Reading the interface of a minibinder against a DUF1573 protein

The binder covers a surface of strands and adjoining loops, where small hydrophobic side chains lie among polar and charged ones. This surface belongs to a DUF1573 domain-containing protein from Flavobacteriales.

Target sequence: MTMVSRRNLLHALAVVALASWAACDQPQVPGTQAIVIPGTAAEGGAQTVARPTLVFQDTLHAFGTISEGHVVTHRFSFRNNGPGQALIADVSTTCGCTVPKTWPRHALAPGEEGVVEVAFDSHDKSGPQDKVVSVVANTDPSVVRLHLVGEVLTSH

The starting design is a 63-residue minibinder with two helices: SHHPPHLSKEEEQALYEQFFAIMREELEKYKKEDPGEGGGEQAAALERALRRLRRRLRRRRRS

Structure prediction before any mutation:
């Protein structure tokens, strides 16, 4: 029990010592001091702690002005920026007019690229549109929102 | 360069189970801290994703 208390005290003193010049009472030559990089020590440790990130080339697609009844498709390209495996659990939309056509169902390795392909059916739509597609994955953030934005003109 | 290794059945299942744990934890966070704001839409998306992921895992087990 007492040994744990000494370790906790050392961590607290190290922080105070950096804030207090008295902890190192002599100037140090910069070229002789070893630089401790915490990230290096973590690389071999807990691989499940760091959640991967999906980096999309674009998260908003402007389809411009279209006539009602046209189907707009777009391929949202992305990369798993690591450090871990990325898995897309679901791609969902708020209306039935926008459907996810294809998206990767397998786990993506760090650096692996993928595409989320979506379609917007403009039947029975008119005016300004902003259709949201939610990509849910084991990433940070867990939900990535993609947008199809444009205007639908009616023939009548 | 060489193609990346595919995951074994065991590795894939472990990834799914880890994913379930993350999503359940986040869902509880949104339900407690933000129950009527933008969190509600994120919670709904997470709940749907949980259901789909669970169905995928069951299909893989039964082939």
């Amino acid at each position: 029990m007492t040994m744990v208390s000494r370790r906790n005290l050392l961590h607290a003193l190290a922080v105070v010592a950096l804030a207090s010049w008295a902890a190192c009472d002599q100037p140090q030559v910069p070229g002789t001091q070893a630089i401790v990089i915490p990230g290096t020590a973590a690389e071999g440790g807990a691989q499940t702690v760091a959640r991967p990130t999906l980096v999309f080339q674009d998260t908003l697609h402007a389809f411009g002005t279209i006539s009602e009844g046209h189907v707009v498709t777009h391929r949202f390209s992305f990369r798993n920026n690591g450090p871990g495996q990325a898995l897309i659990a679901d791609v969902s939309t708020t209306c039935g007019c926008t459907v996810p056509k294809t998206w990767p169902r397998h786990a993506l390795a760090p650096g692996e690229e993928g595409v989320v392909e979506v379609a917007f059916d403009s039947h029975d739509k008119s005016g300004p549109q902003d259709k949201v597609v939610s990509v849910v994955a084991n990433t940070d953030p867990s939900v990535v929102r993609l947008h199809l934005v444009g205007e639908v003109l009616t023939s009548h | 360069s060489h193609h990346p290794p595919h995951l074994s059945k065991e590795e894939e299942q472990a990834l799914y189970e880890q994913f379930f744990a993350i999503m359940r934890e986040e869902l509880e966070k949104y339900k407690k801290e933000d129950p009527g704001e933008g969190g509600g839409e994120q919670a709904a998306a997470l709940e749907r994703a949980l259901r789909r992921l669970r169905r995928r895992l069951r299909r893989r087990r039964r082939s």

All structures and outcomes here are computed, and none has experimental backing. Substitutions are always in the binder, and each mutant is built from and compared with the reference, the best design so far.

Is the Arg52His, Leu53Trp mutant predicted to bind more strongly or more weakly than the reference? More weakly. In the reference, these second-helix residues meet a target strand, Arg52 forming a salt bridge with Asp90 and Leu53 resting on Ala89. The mutant cannot be placed reliably. Histidine is shorter and mostly uncharged, and tryptophan is bulky, so either could be responsible.

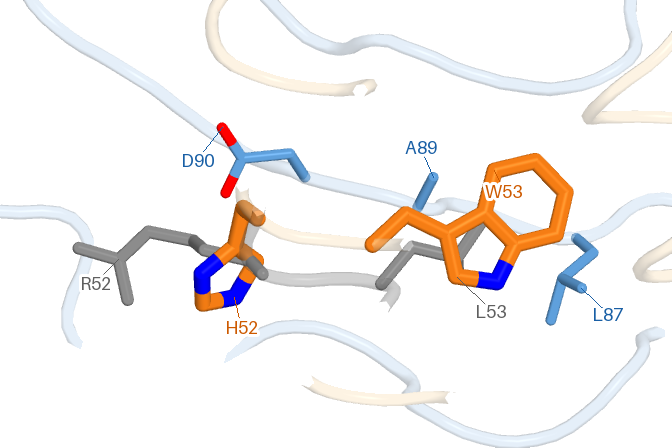
Arg52His and Leu53Trp near target Leu87, Ala89 and Asp90, with old side chains gray, new ones orange and target residues blue. The close-ups each come from a single predicted structure, whose polar contacts are dashed; the text counts only contacts that most of the models share.

Should Lys32Arg be considered a predicted upgrade or downgrade? Essentially a lateral move. This first-helix position keeps its positive charge, and neither side chain has a lasting contact with the target.

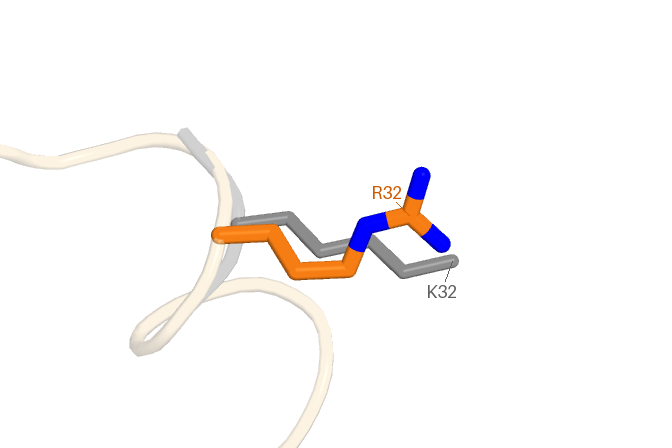
Lys32Arg, with no target residue close enough to draw.

Is predicted binding improved by Glu11Gln with Leu57Tyr? It appears so, and greatly. Neither position 11 in the first helix nor 57 in the second touches the target steadily, before or after. Binder Leu15 gains packing against target Leu87, but the contacts do not reveal which substitution matters. Both enter the reference.

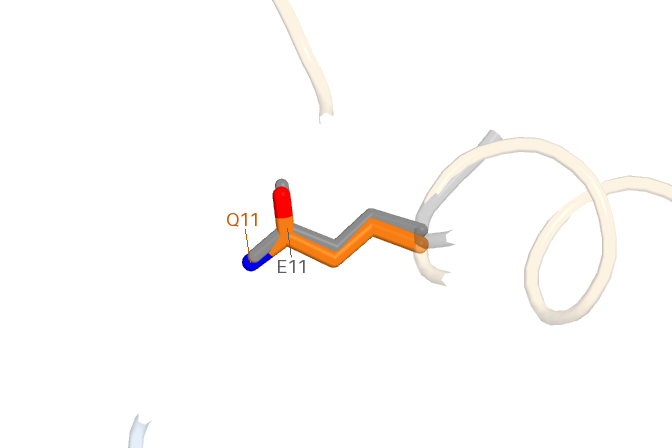
Glu11Gln, with no target residue near enough to show.

Does Glu26Tyr strengthen, weaken or preserve binding, by the best estimate? It is predicted to weaken it severely. From the first helix, Glu26 forms a salt bridge with target Arg51 and a hydrogen bond to Ser142, whereas the mutant has no dependable placement. A neutral aromatic ring cannot supply that charge pairing and may crowd the site.

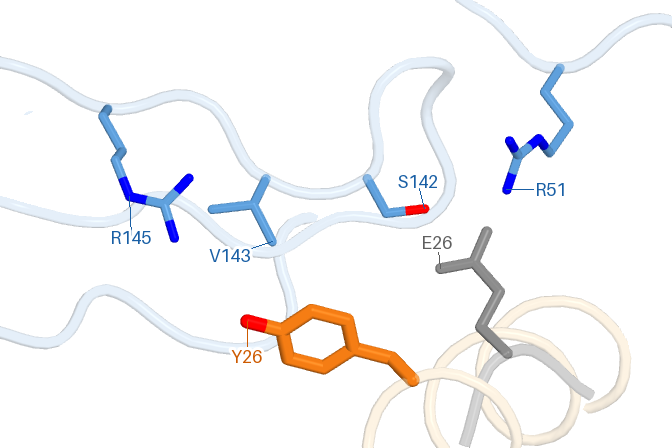
Glu26Tyr beside target Arg51, Ser142, Val143 and Arg145.

How do Glu26Pro and Ala45Glu alter the modelled interaction? They leave its strength about the same. Pro26 loses the bonds to target Arg51 and Ser142. In the second helix, Ala45 only grazes target Ser92 and Val136, while Glu45 hydrogen-bonds to Ser134, lies against Val143 and forms a salt bridge with Arg145. The binder shifts, bringing its Met23 onto target Ser142 and its Leu46 off Val143. The new bonds may offset the lost ones, or tyrosine's bulk may have mattered more than the missing charge at 26.

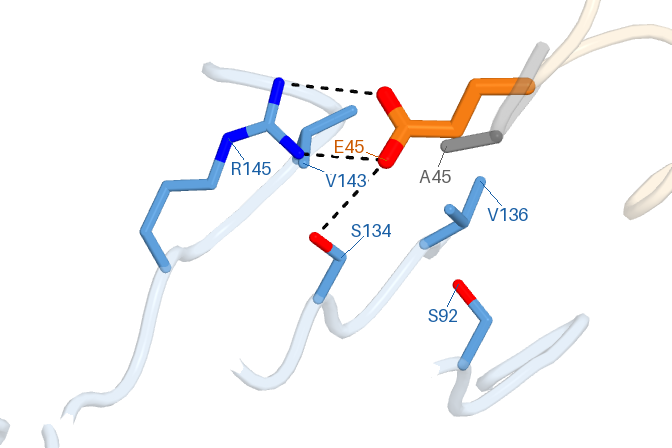
Ala45Glu among target Ser92, Ser134, Val136, Val143 and Arg145.

Is the Gln18Phe, Phe19Lys mutant expected to be a stronger or weaker binder? Much weaker. Along the reference's first helix, Gln18 touches target Val49, and Phe19 nestles among Leu87, Ala89, Ala137 and Asn138. No trustworthy arrangement emerges for the mutant. Placing a charge on this largely nonpolar patch is the likely problem, although Phe18 may contribute.

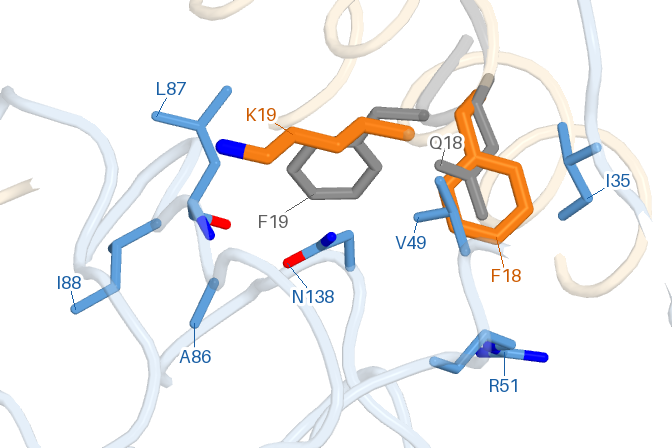
Gln18Phe and Phe19Lys with target residues including Val49, Arg51, Leu87 and Asn138.

Would Ala14Ile with Gln42Leu count as a step up or down in predicted binding? Neither, a sideways step. Position 14 in the first helix has no steady contact either way. In the second, Leu42 packs against target Val143 and Arg145, which Gln42 only brushes, but the added contact brings no net benefit.

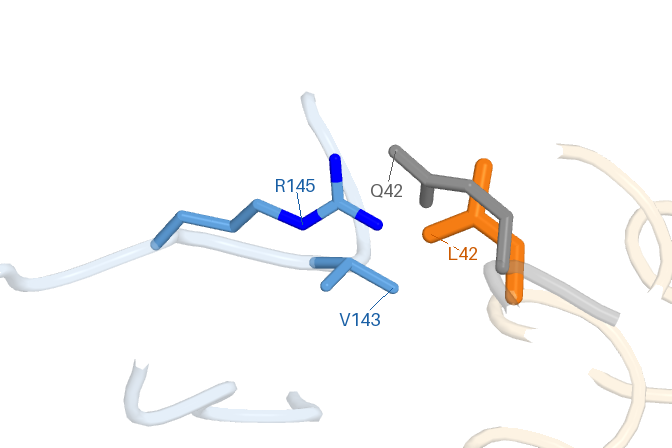
Gln42Leu next to target Val143 and Arg145.

Do Ser8Thr and Glu10Ala improve predicted binding? It appears so. Position 8 lies in the loop before the first helix and position 10 within that helix, and neither engages the target steadily in either design. Far away, binder Arg56 gains packing on target Ala89 and Trp103. Removing a negative charge or favoring the helix might help, but the contacts establish no cause. Both substitutions are carried forward.

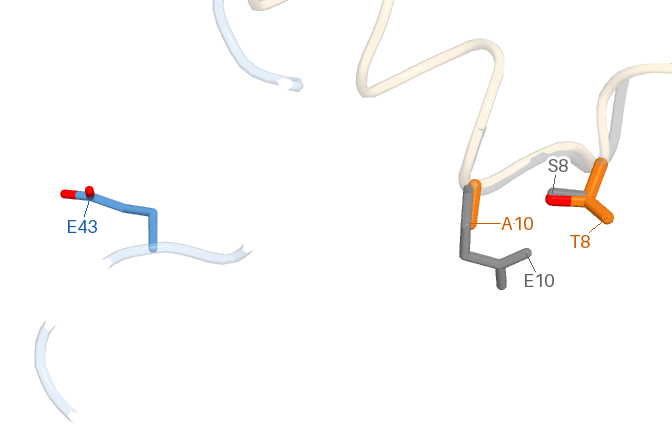
Ser8Thr and Glu10Ala with target Glu43.

What is the best estimate of how Pro5Ser affects binding? It is predicted to preserve it. Neither proline nor serine holds onto the target from this loop position. Binder Arg56 loses its packing on target Ala89 at no evident cost.

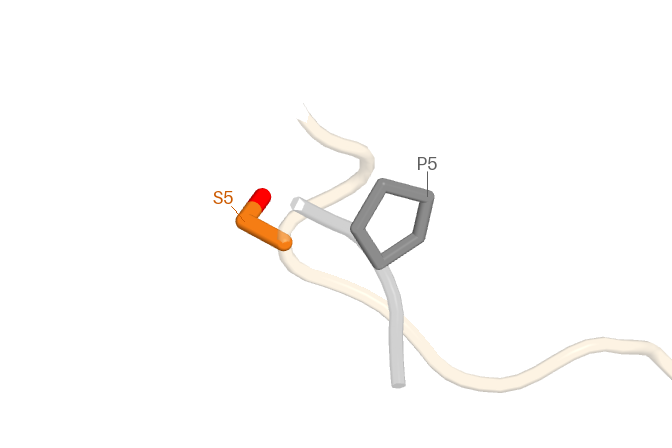
Pro5Ser, with no target residue within drawing distance.

How do Arg52Asn and Leu53Tyr change the computed interaction? It is greatly diminished. The reference pairs Arg52 with target Asp90 and Leu53 with Ala89, while the mutant finds no convincing position. As with histidine and tryptophan, a positive charge disappears just as a large ring arrives, so their effects cannot be separated.

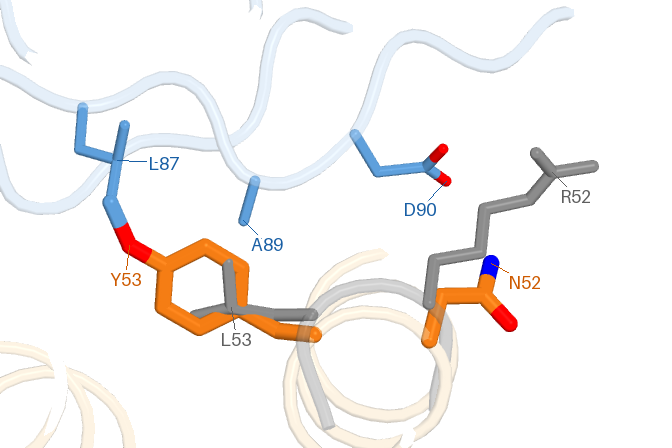
Arg52Asn and Leu53Tyr facing target Leu87, Ala89 and Asp90.

Is the Ala45Ile mutant predicted to be stronger or weaker than the reference? Stronger. Where alanine scarcely reaches target Ser92 and Val136, isoleucine packs against Ser134. Binder Arg48 gains a salt bridge with target Asp90, and binder Gln11 and Ala14 meet target Ile37, though binder Leu46 leaves target Val143. A longer side chain plausibly fills spare room over the strand, which would also fit the reach of Glu45 earlier. Ile45 joins the reference.

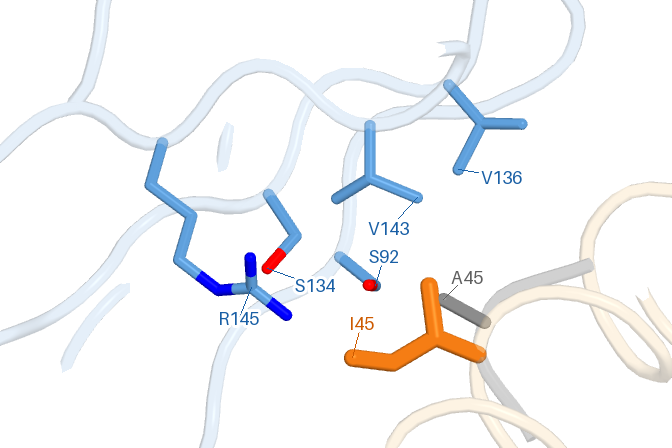
Ala45Ile with target Ser92, Ser134, Val136, Val143 and Arg145.

Should Gln18Asp with Leu46His be regarded as an upgrade or a downgrade? A large predicted downgrade. Asp18 loses glutamine's contact with target Val49. In the second helix, Leu46 lightly touches target Val136, Ser142 and Val143, whereas His46 settles against Asn138. The binder moves, and its first helix loses contacts with target Ile37 and Leu87. Either a short, charged side chain at 18 or a polar ring at 46 could disturb this nonpolar packing.

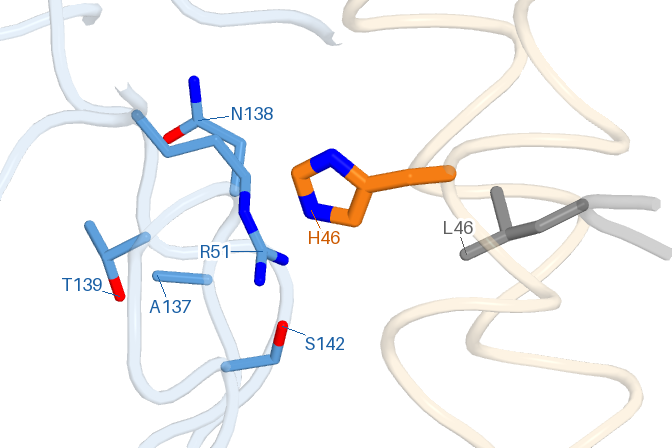
Leu46His near target Arg51, Ala137, Asn138, Thr139 and Ser142.

Is the binder improved by Ile22Leu and Ala49Ile? It appears not; predicted binding worsens sharply. In the reference, first-helix Ile22 leans on target Arg51 and second-helix Ala49 on Val136. The mutant's placement is too uncertain to read. Alanine already reaches the target, so isoleucine may not fit there, but the altered shape at 22 could also matter.

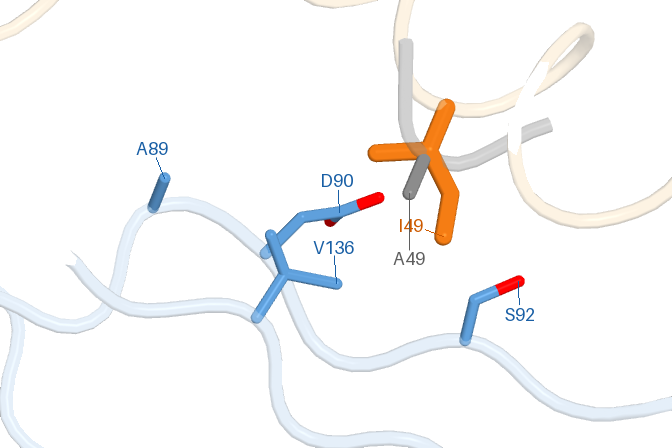
Ala49Ile opposite target Ala89, Asp90, Ser92 and Val136.

Is Lys31Arg expected to strengthen, weaken or preserve binding? Preserve it, by this estimate. Both side chains are positive and make no stable target contact from the first helix. Elsewhere, binder His3 meets target His106, while binder Gln11 and Ala14 leave target Ile37.

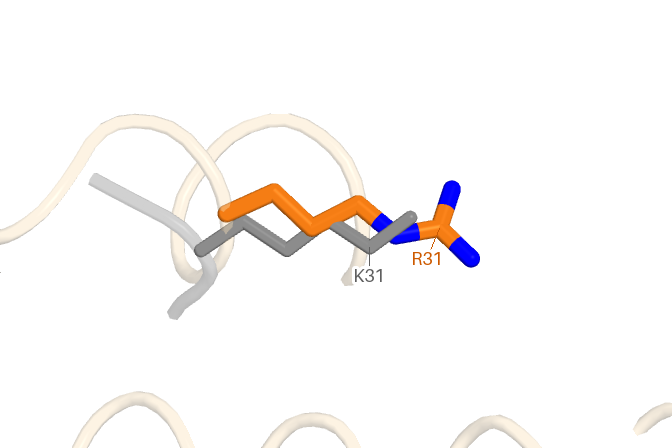
Lys31Arg, with no target residue close enough to appear.

How does Leu53Ile alter the modelled interaction? It is strongly diminished. Both side chains pack on target Leu87 and Ala89, yet the first helix loses its contacts with target Ile37 and Val49, while binder Ile22 gains one with Asn138. Isoleucine branches nearer the backbone and favors helices less, which may change how the binder sits. Together with the tryptophan and tyrosine mutants, this suggests that position 53 needs leucine's particular shape.

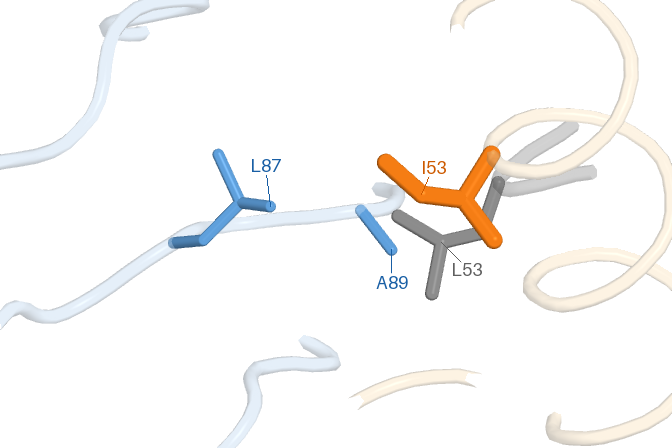
Leu53Ile against target Leu87 and Ala89.

Is the Pro5Ser, Arg55Ala mutant a stronger or weaker binder in prediction? Neither, it is about on par. Loop position 5 and second-helix position 55 lack steady target contacts before and after. Binder Gln11 and Ala14 again slip off target Ile37.

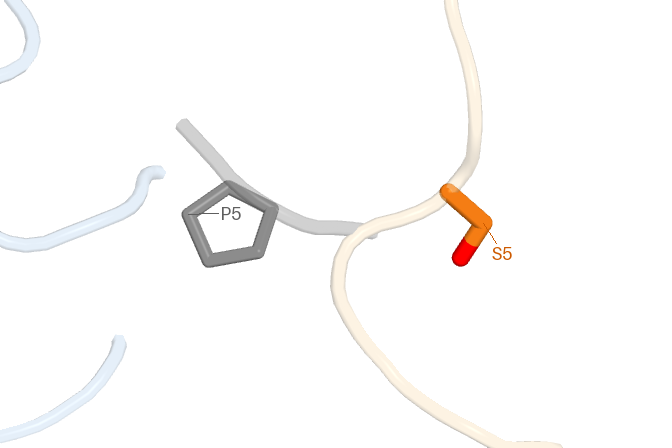
Pro5Ser in the double mutant, with no target residue near enough to draw.

Does Pro5Ser alone rate as an upgrade or downgrade from the current reference? Essentially a lateral move in predicted binding. Neither side chain engages the target steadily. The contacts with target Ile37 vanish once more without penalty, suggesting that they contribute little.

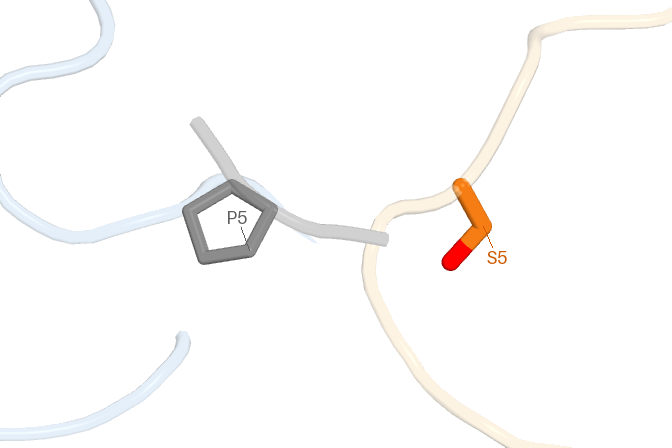
Pro5Ser alone, with no target residue in range.

The best design overall carries Ser8Thr, Glu10Ala, Glu11Gln, Ala45Ile and Leu57Tyr. It has a confidently modelled interface and is predicted to bind far better than the start.

Final sequence: SHHPPHLTKAQEQALYEQFFAIMREELEKYKKEDPGEGGGEQAAILERALRRLRRRYRRRRRS

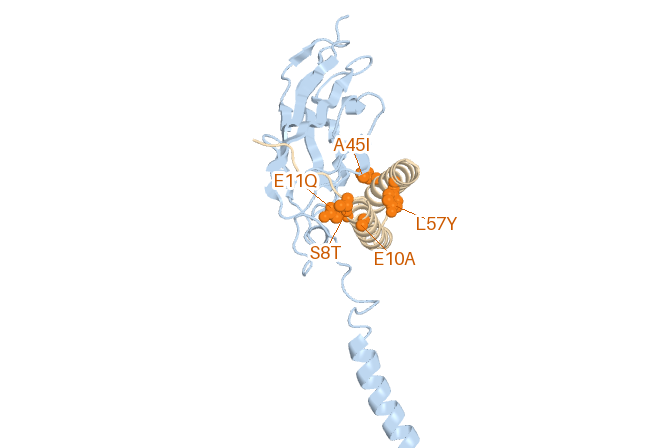
The final complex, with the target pale blue, the binder pale orange and side chains that differ from the start as orange spheres.

The predictions favor a binder that covers target Leu87, Ala89 and Val136 with closely fitted nonpolar side chains: phenylalanine at 19, leucine at 53 and probably a small alanine at 49, supported by Leu15, Tyr16 and Met23. Isoleucine at 45 is favored over alanine for reaching target Ser134. Around this core, binder Arg48 and Arg52 pair with target Asp90, binder Arg56 hydrogen-bonds to the target backbone, and binder Glu26 pairs with target Arg51, though that bridge may be replaceable. The substitutions at 8, 10, 11 and 57 help as pairs, for reasons the contacts leave unclear.

The clearest substitutions to avoid are isoleucine at 53 and tyrosine at 26. On evidence from double mutants only, the predictions also discourage charge at 19, aromatic rings at 53, extra bulk at 49, and replacing Gln18, Ile22, Leu46 or Arg52. The changes tried at 5, 14, 31, 32, 42 and 55 make little predicted difference.